# Substitutions in a nanobody designed against PqqD

The target is the pyrroloquinoline quinone biosynthesis peptide chaperone PqqD from Actinomycetes.

Target sequence: MSADRAWRPRVAASAVLRRDHVRRSDVLLLPERVVVLHGSGRAVLDLCDGSRTVEEITAALGRAHSGPVAADDVASFLGRLRTQGCLR

Starting nanobody, numbered sequentially along the chain: QVQLVESGGGLVQVGGSLRLSCVVSGSISSDSEFGWYRQAPGKRREMVADIDAYDVEVYAGSVKGRFTISRDNAKKTSYLQMNNVKPEDTGVYYCRLLGKGDYWGQGTQVTVSS

Structure prediction before any mutation:
């Protein structure tokens, strides 16, 4: 079983999620960098509390969006944030 | 084969603005990301900004709020908008394309004069 299928993403304690009202975007503040999220990135991160697999997050987004969500897009997005230190 | 060409560098006054462009010739994979790096004389090359295929932007803390990265996939181009520039922004700016391969441009000089 690959680690990605068992992974239950959780926002890292060192990452601070904030709303940038000037830019109308969400940002994750880290000690040495800033990650800017556009579109539905915040909605994905709200599901990253350690209780859901990537598949479960994708399914939850599909219900909220009232249609299918590309699982590969969600997995790639979450993987990128993990690489940046935003997710555990 | 993939080649990256940066442009837009030059001399800019402190507090001014400059826009860098990076045009890719050749194929870009759907999962590719653009990066902008800089190197000042006597210093290591450092990441300035990065944008992935899903438009997630990452910035070094030193340029937060002053620089904006973007991409135009139809033109196979990345842009770095540099606002409110400071003397410490002086250096050679390199475009990077990371995907199936790892490609670098030749760099464009930015010089901030007081």
């Amino acid at each position: 079983m690959s680690a990605d299928r068992a992974w239950r993403p959780r926002v890292a304690a060192s990452a601070v999620l904030r709303r940038d009202h000037v830019r109308r975007s969400d940002v994750l503040l880290l000690p040495e960098r800033v990650v800017v999220l556009h579109g539905s990135g915040r909605a994905v991160l709200d599901l990253c509390d350690g209780s859901r697999t990537v598949e479960e997050i994708t399914a939850a987004l599909g219900r909220a969006h009232s249609g299918p969500v590309a699982a590969d897009d969600v997995a790639s997005f979450l993987g990128r944030l993990r690489t940046q230190g935003c997710l555990r | 084969q993939v080649q990256l060409v940066e442009s837009g560098g030059g001399l800019v006054q402190v507090g001014g603005s400059l826009r860098l462009s990076c045009v890719v010739s050749g194929s870009i994979s759907s999962d590719s990301e653009f990066g902008w790096y800089r190197q000042a004389p006597g210093k290591r090359r450092e990441m300035v900004a990065d944008i992935d295929a899903y438009d997630v932007e990452v910035y070094a803390g030193s340029v937060k709020g002053r620089f904006t990265i973007s991409r135009d996939n139809a033109k196979k181009t990345s842009y770095l908008q540099m606002n409110n520039v400071k003397p410490e922004d002086t250096g050679v700016y390199y475009c990077r394309l990371l995907g199936k391969g790892d490609y670098w441009g030749q760099g464009t000089q930015v010089t901030v004069s007081s």

All structures and binding effects described here are computed predictions, not experimental findings.

## Y54A and Y59D

The Y54A/Y59D variant is predicted to bind far worse than the starting design, which remains the template (the best design so far). In the binder's CDR2, Y54 hydrogen-bonds to and rests against target D73 and S76, while Y59 covers target V36 and pairs its backbone with V34. The variant cannot be placed reliably. Removing both rings probably costs nonpolar contact, though their effects cannot be separated.

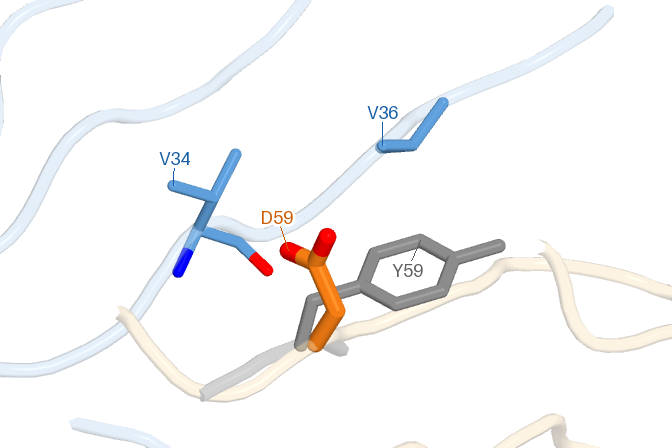
Y59D laid onto the earlier design's pose near target V34 and V36, with the old side chain gray, the new one orange and target residues blue. In every panel, a dashed line is a polar contact in that particular model; the text follows the consensus of the predictions, so the two can differ.

## D52N and Y59R

Once D52N and Y59R are introduced, the predicted interaction weakens sharply, and the template stands. Binder D52, in CDR2, forms a salt bridge with target R80 that neutral asparagine cannot make. Arginine at 59 puts a charge where the ring lay against target V36. Either could explain why no dependable pose emerges.

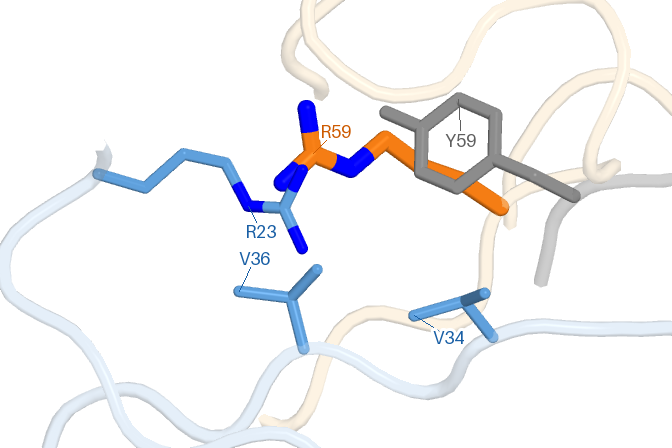
Y59R with target R23, V34 and V36.

## E57Y and V58S

With E57Y and V58S, modelled binding is greatly diminished, and neither is kept. Binder E57, in CDR2, pairs its backbone with target V36 and hydrogen-bonds to H38. Its neighbour V58 lies against target R33, V35 and Q84. The variant's position is uncertain, but a small, polar serine seems a poor replacement beside V35, and tyrosine may contribute too.

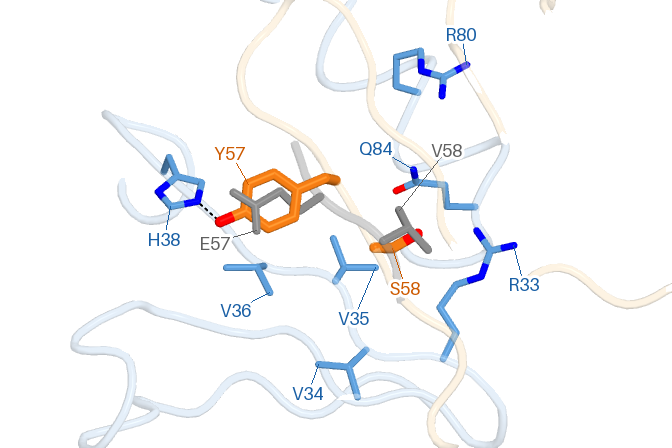
E57Y and V58S with target R33, V35, V36, H38 and Q84.

## D52R and V58Y

Carrying D52R and V58Y, the binder is predicted to interact more weakly than the template, which is retained. Arginine at 52 would set a positive charge against target R80, formerly a salt-bridge partner, and tyrosine may crowd the space by target V35. Without a trustworthy pose, both explanations are tentative.

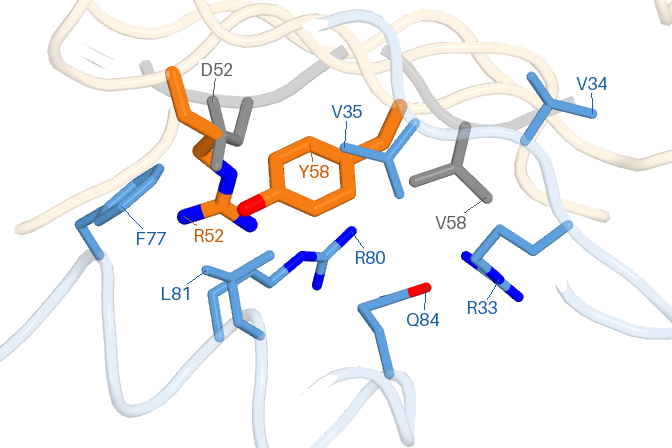
V58Y and D52R with target R33, V35, R80 and Q84.

## D50E and Y54F

The D50E/Y54F pair is a predicted gain for binding and becomes the template. Lacking the hydroxyl, binder F54 trades hydrogen bonds with target D73 and S76 for nonpolar contact with V44, V74 and F77. At CDR2 position 50, a hydrogen bond to target Q84 replaces the salt bridge with R80. Binder D52 also leaves R80, for F77. Seating the ring among hydrophobic helix residues plausibly outweighs the lost polar bonds, although neither substitution is tested alone.

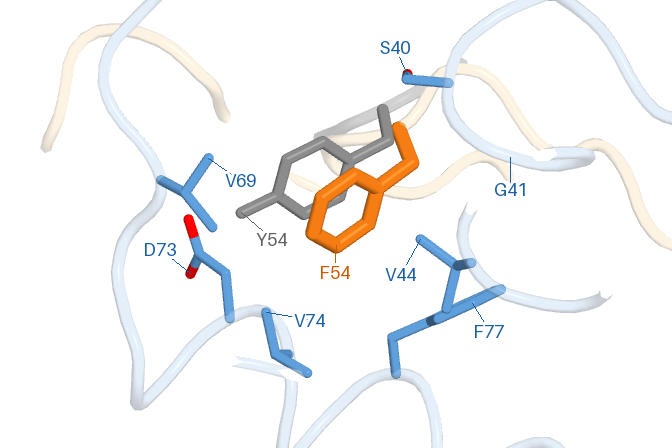
Y54F, with the old binder laid onto the new pose, near target V44, D73, V74 and F77.

## V58L and L98R

For the V58L/L98R variant, the modelled interface binds far worse, so the template is unchanged. Binder V58 touches target V35, and L98, in CDR3, leans on target R80. The variant has no reliable placement. Repulsion between the new arginine and R80 is a reasonable suspect, but the leucine's share is unknown.

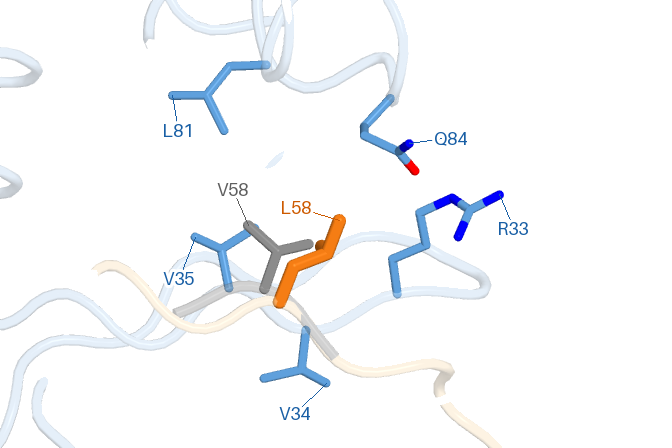
V58L with target R33, V35, L81 and Q84.

## E57L

Once E57L is introduced, the predicted interaction persists essentially unaltered, and the template keeps E57. Leucine preserves the backbone hydrogen bond and contact with target V36. It rests against H38 instead of hydrogen-bonding to it, while binder D55 gains a backbone bond to H38. The glutamate's charge therefore appears dispensable.

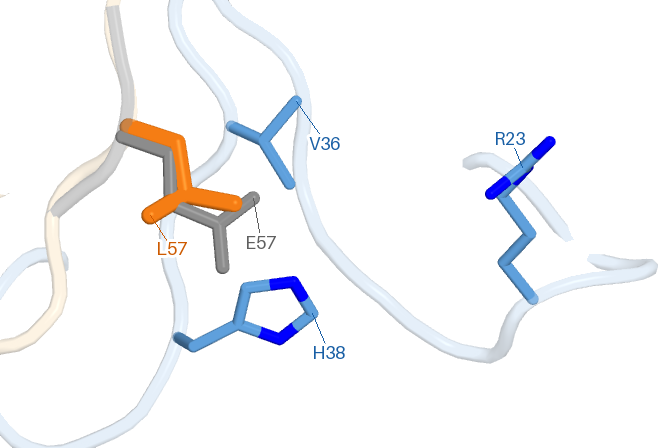
E57L with target R23, V36 and H38.

## V56T and V58I

With V56T and V58I, predicted binding is greatly enhanced, and this variant becomes the template. Binder I58 keeps valine's contact with target V35 and extends to helix residues L81 and Q84. At CDR2 position 56, threonine stays against target F77 but gives up L37 and G41. Binder E33, in CDR1, gains a hydrogen bond to target S76. Isoleucine's extra carbon may better fill the space between strand and helix, but the credit belongs to the pair.

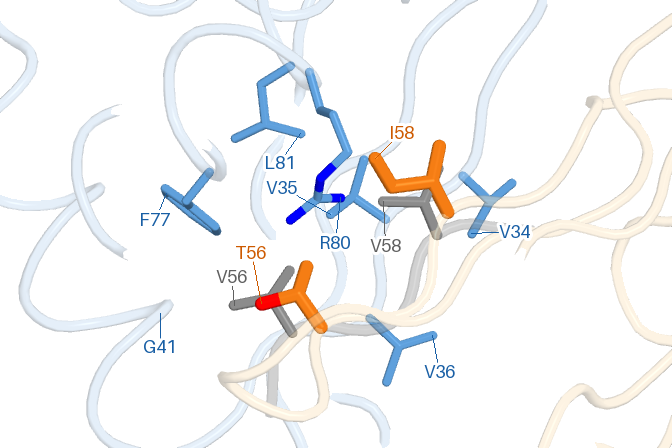
V58I and V56T with target V35, G41, F77 and L81.

## T56L

Carrying T56L, the binder forms a far weaker predicted interaction than the template, and T56 stays. Threonine touches target F77, whereas leucine also reaches V35, L37 and L81. Meanwhile binder I58 loses L81, F54 loses G41, and E33 loses its bond to S76. The added hydrophobic contact may come at the price of displacing neighbours that already fit.

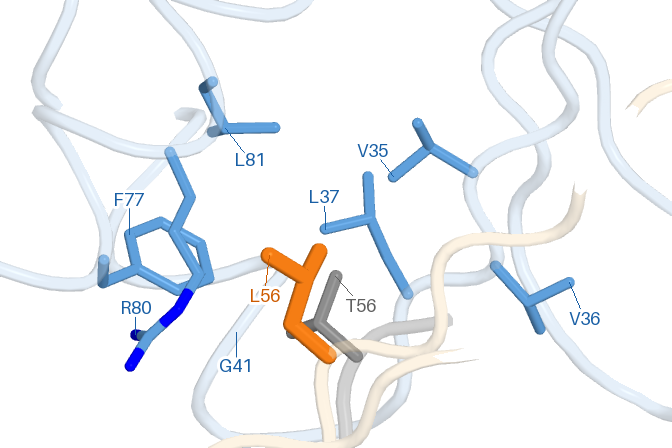
T56L with target V35, L37, F77 and L81.

## E33D and T56M

The E33D/T56M pair is a large predicted loss for binding and is discarded. The shorter binder D33 keeps the salt bridge with target R80 and no longer sits near the like-charged D73, but forfeits the hydrogen bond to S76. Methionine spreads from target F77 to V35, L37 and L81, and binder I58 loses Q84. The resemblance to T56L suggests excess bulk at 56, although E33D may also matter.

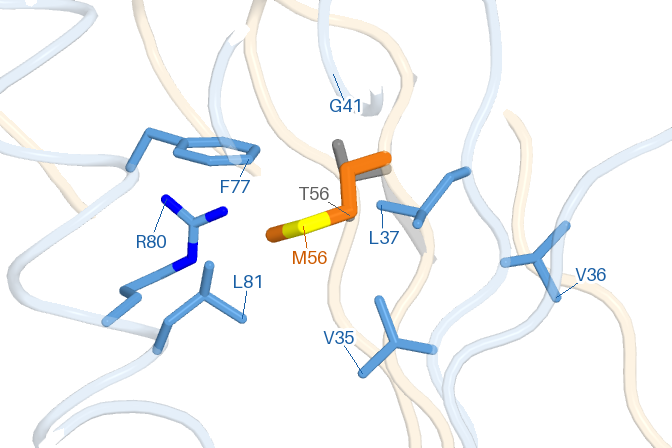
T56M with target V35, L37, F77 and L81.

## T56V and E57Y

For the T56V/E57Y variant, the interface is predicted to bind far worse, and the template is retained. Binder V56 regains target L37 and G41 alongside F77. Y57 keeps the backbone bond to target V36, but its packing shifts from V36 to H38. Binder E33 loses its bond to S76. Both variants containing Y57 fare badly, which casts suspicion on the ring without excluding a real advantage of threonine over valine.

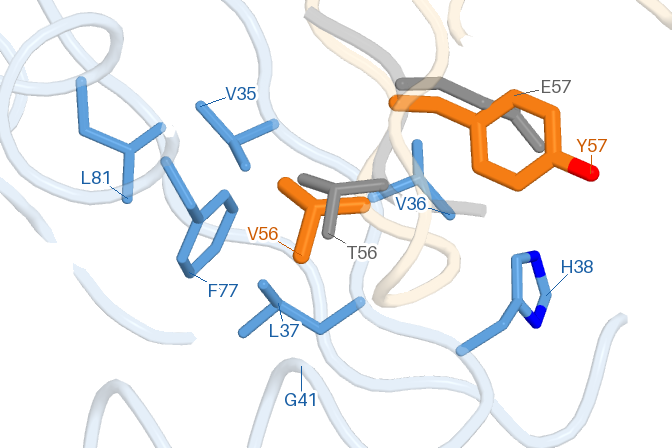
T56V and E57Y with target V36, L37, H38, G41 and F77.

## D52S and I58L

Once D52S and I58L are introduced, modelled binding stays about the same, and neither is adopted. In this template binder D52 again forms a salt bridge with target R80. Serine touches F77 instead, and binder Y37 picks up a hydrogen bond to R80. L58 keeps target Q84 but exchanges V35 and L81 for R33. The substitutions may each be tolerated or may offset one another. Either way, leucine can be accommodated at 58, which points toward L98R in the earlier pair.

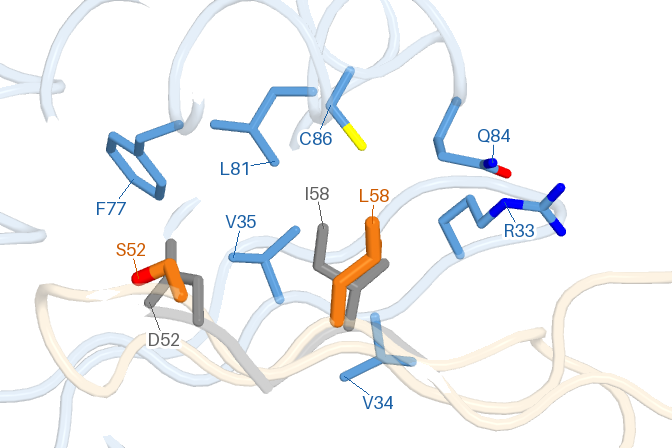
I58L and D52S with target R33, V35, F77, L81 and Q84.

## D52T

With D52T, predicted binding is enhanced, and the variant becomes the template. Threonine gives up the salt bridge but still lies against target R80. Binder A53 gains contact with target F77, F54 with V44, and E50 with Q84, while E33 is no longer close to the like-charged D73. A compact, neutral residue seems to let the loop settle more closely, which here appears worth more than the ion pair.

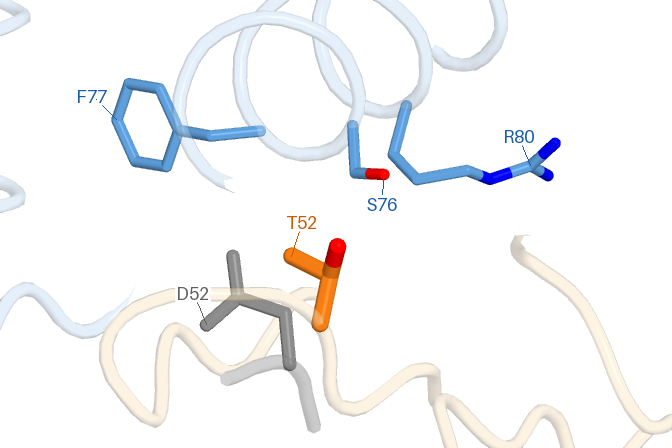
D52T with target S76, F77 and R80.

## F54L and D55L

Carrying F54L and D55L, the binder is expected to interact far more weakly than the template, which stands. Binder F54 nestles among target S40, G41, V44, D73, V74 and F77, and leucine retains only S40, D73 and F77. Neighbouring position 55 makes only glancing contact with the target as either residue. An underfilled pocket at 54 is the likelier cause, though it is not isolated.

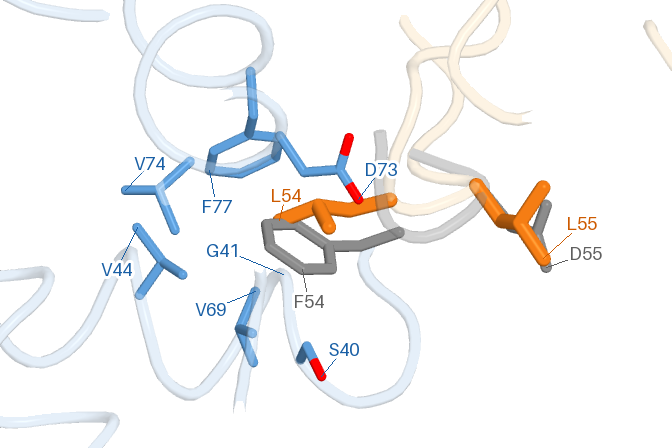
F54L and D55L with target S40, G41, V44, D73, V74 and F77.

## I58Q

I58Q is a large predicted loss for binding, so I58 stays. Isoleucine fits against target V35, R80, L81 and Q84. Glutamine still touches V35 and hydrogen-bonds to R33 and Q84, but leaves R80 and L81, while binder M47 and E50 lose their packing against Q84. The new hydrogen bonds apparently cannot repay the loss of nonpolar surface between strand and helix.

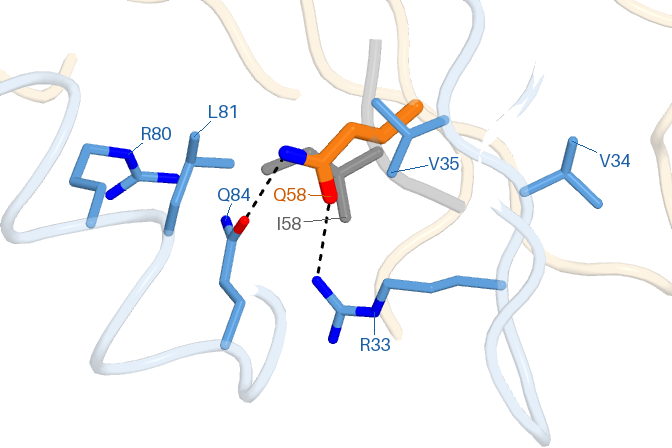
I58Q with target R33, V35, R80, L81 and Q84.

## E50D and L98I

For the E50D/L98I variant, the modelled interface binds worse, and neither substitution is kept. Binder E50 now both forms a salt bridge with target R80 and hydrogen-bonds to Q84. Aspartate keeps these bonds but no longer packs against Q84. Isoleucine at 98 touches R80, as leucine does. Elsewhere, binder E33 gains a salt bridge with R80, and D31 approaches the like-charged target D72. These modest changes do not clearly explain the decline.

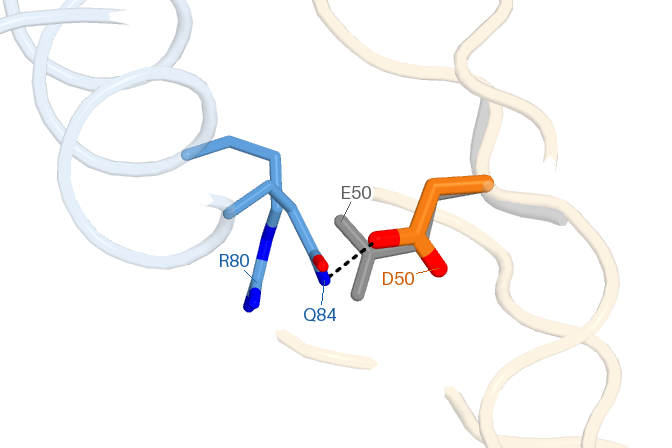
E50D with target R80 and Q84.

## T56R

Once T56R is introduced, the predicted interaction weakens sharply, and the template keeps T56. Threonine sits against target F77, whereas the arginine variant cannot be positioned with confidence. A long, charged side chain is probably ill suited to a hydrophobic site where leucine and methionine already appear too large.

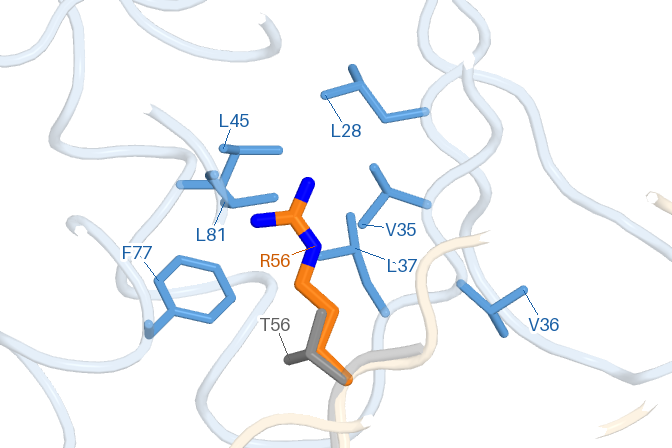
T56R laid onto the earlier design's pose near target V35, L37, F77 and L81.

## Final design

The best design overall carries D50E, D52T, Y54F, V56T and V58I. It is predicted to bind far better than the starting nanobody, and its interface is modelled with confidence.

Final sequence: QVQLVESGGGLVQVGGSLRLSCVVSGSISSDSEFGWYRQAPGKRREMVAEITAFDTEIYAGSVKGRFTISRDNAKKTSYLQMNNVKPEDTGVYYCRLLGKGDYWGQGTQVTVSS

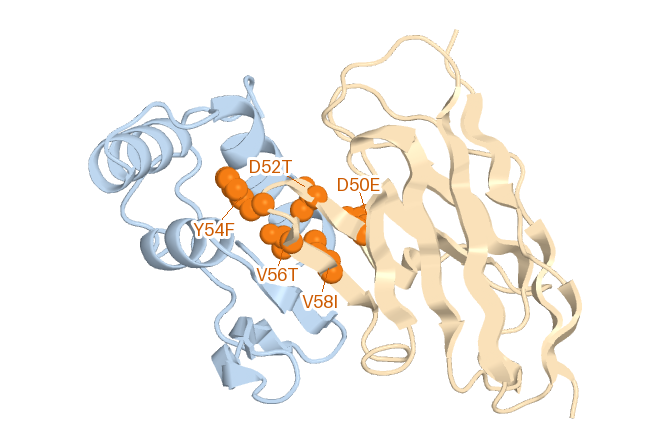
The whole final complex, with the target pale blue, the binder pale orange and side chains that differ from the start as orange spheres.

## What the predictions favor against PqqD

CDR2 carries most of the interface. The backbones of binder E57 and Y59, continued by framework G61, pair with target V36, V34 and E32. Leucine can replace glutamate at 57, but tyrosine there and charged residues at 59 appear only in paired substitutions with poorer predicted binding.

The predictions favor phenylalanine at binder position 54, filling the pocket lined by target G41, V44, V74 and F77, and isoleucine at 58, spanning V35 and L81. Smaller residues at 54 and polar ones at 58 are best avoided. Position 56, against target F77, does best with a small threonine. Leucine, methionine and arginine variants all fare far worse, even where they add contacts.

Around target R80, the favored arrangement is glutamate at binder 50, which also reaches Q84, with neutral threonine at 52 and leucine at 98. Arginine at 52 or 98 is disfavored, though seen only in pairs. Binder E33 adds a hydrogen bond to target S76. Overall, the predictions reward nonpolar side chains sized to their sites more than additional salt bridges, hydrogen bonds or bulk.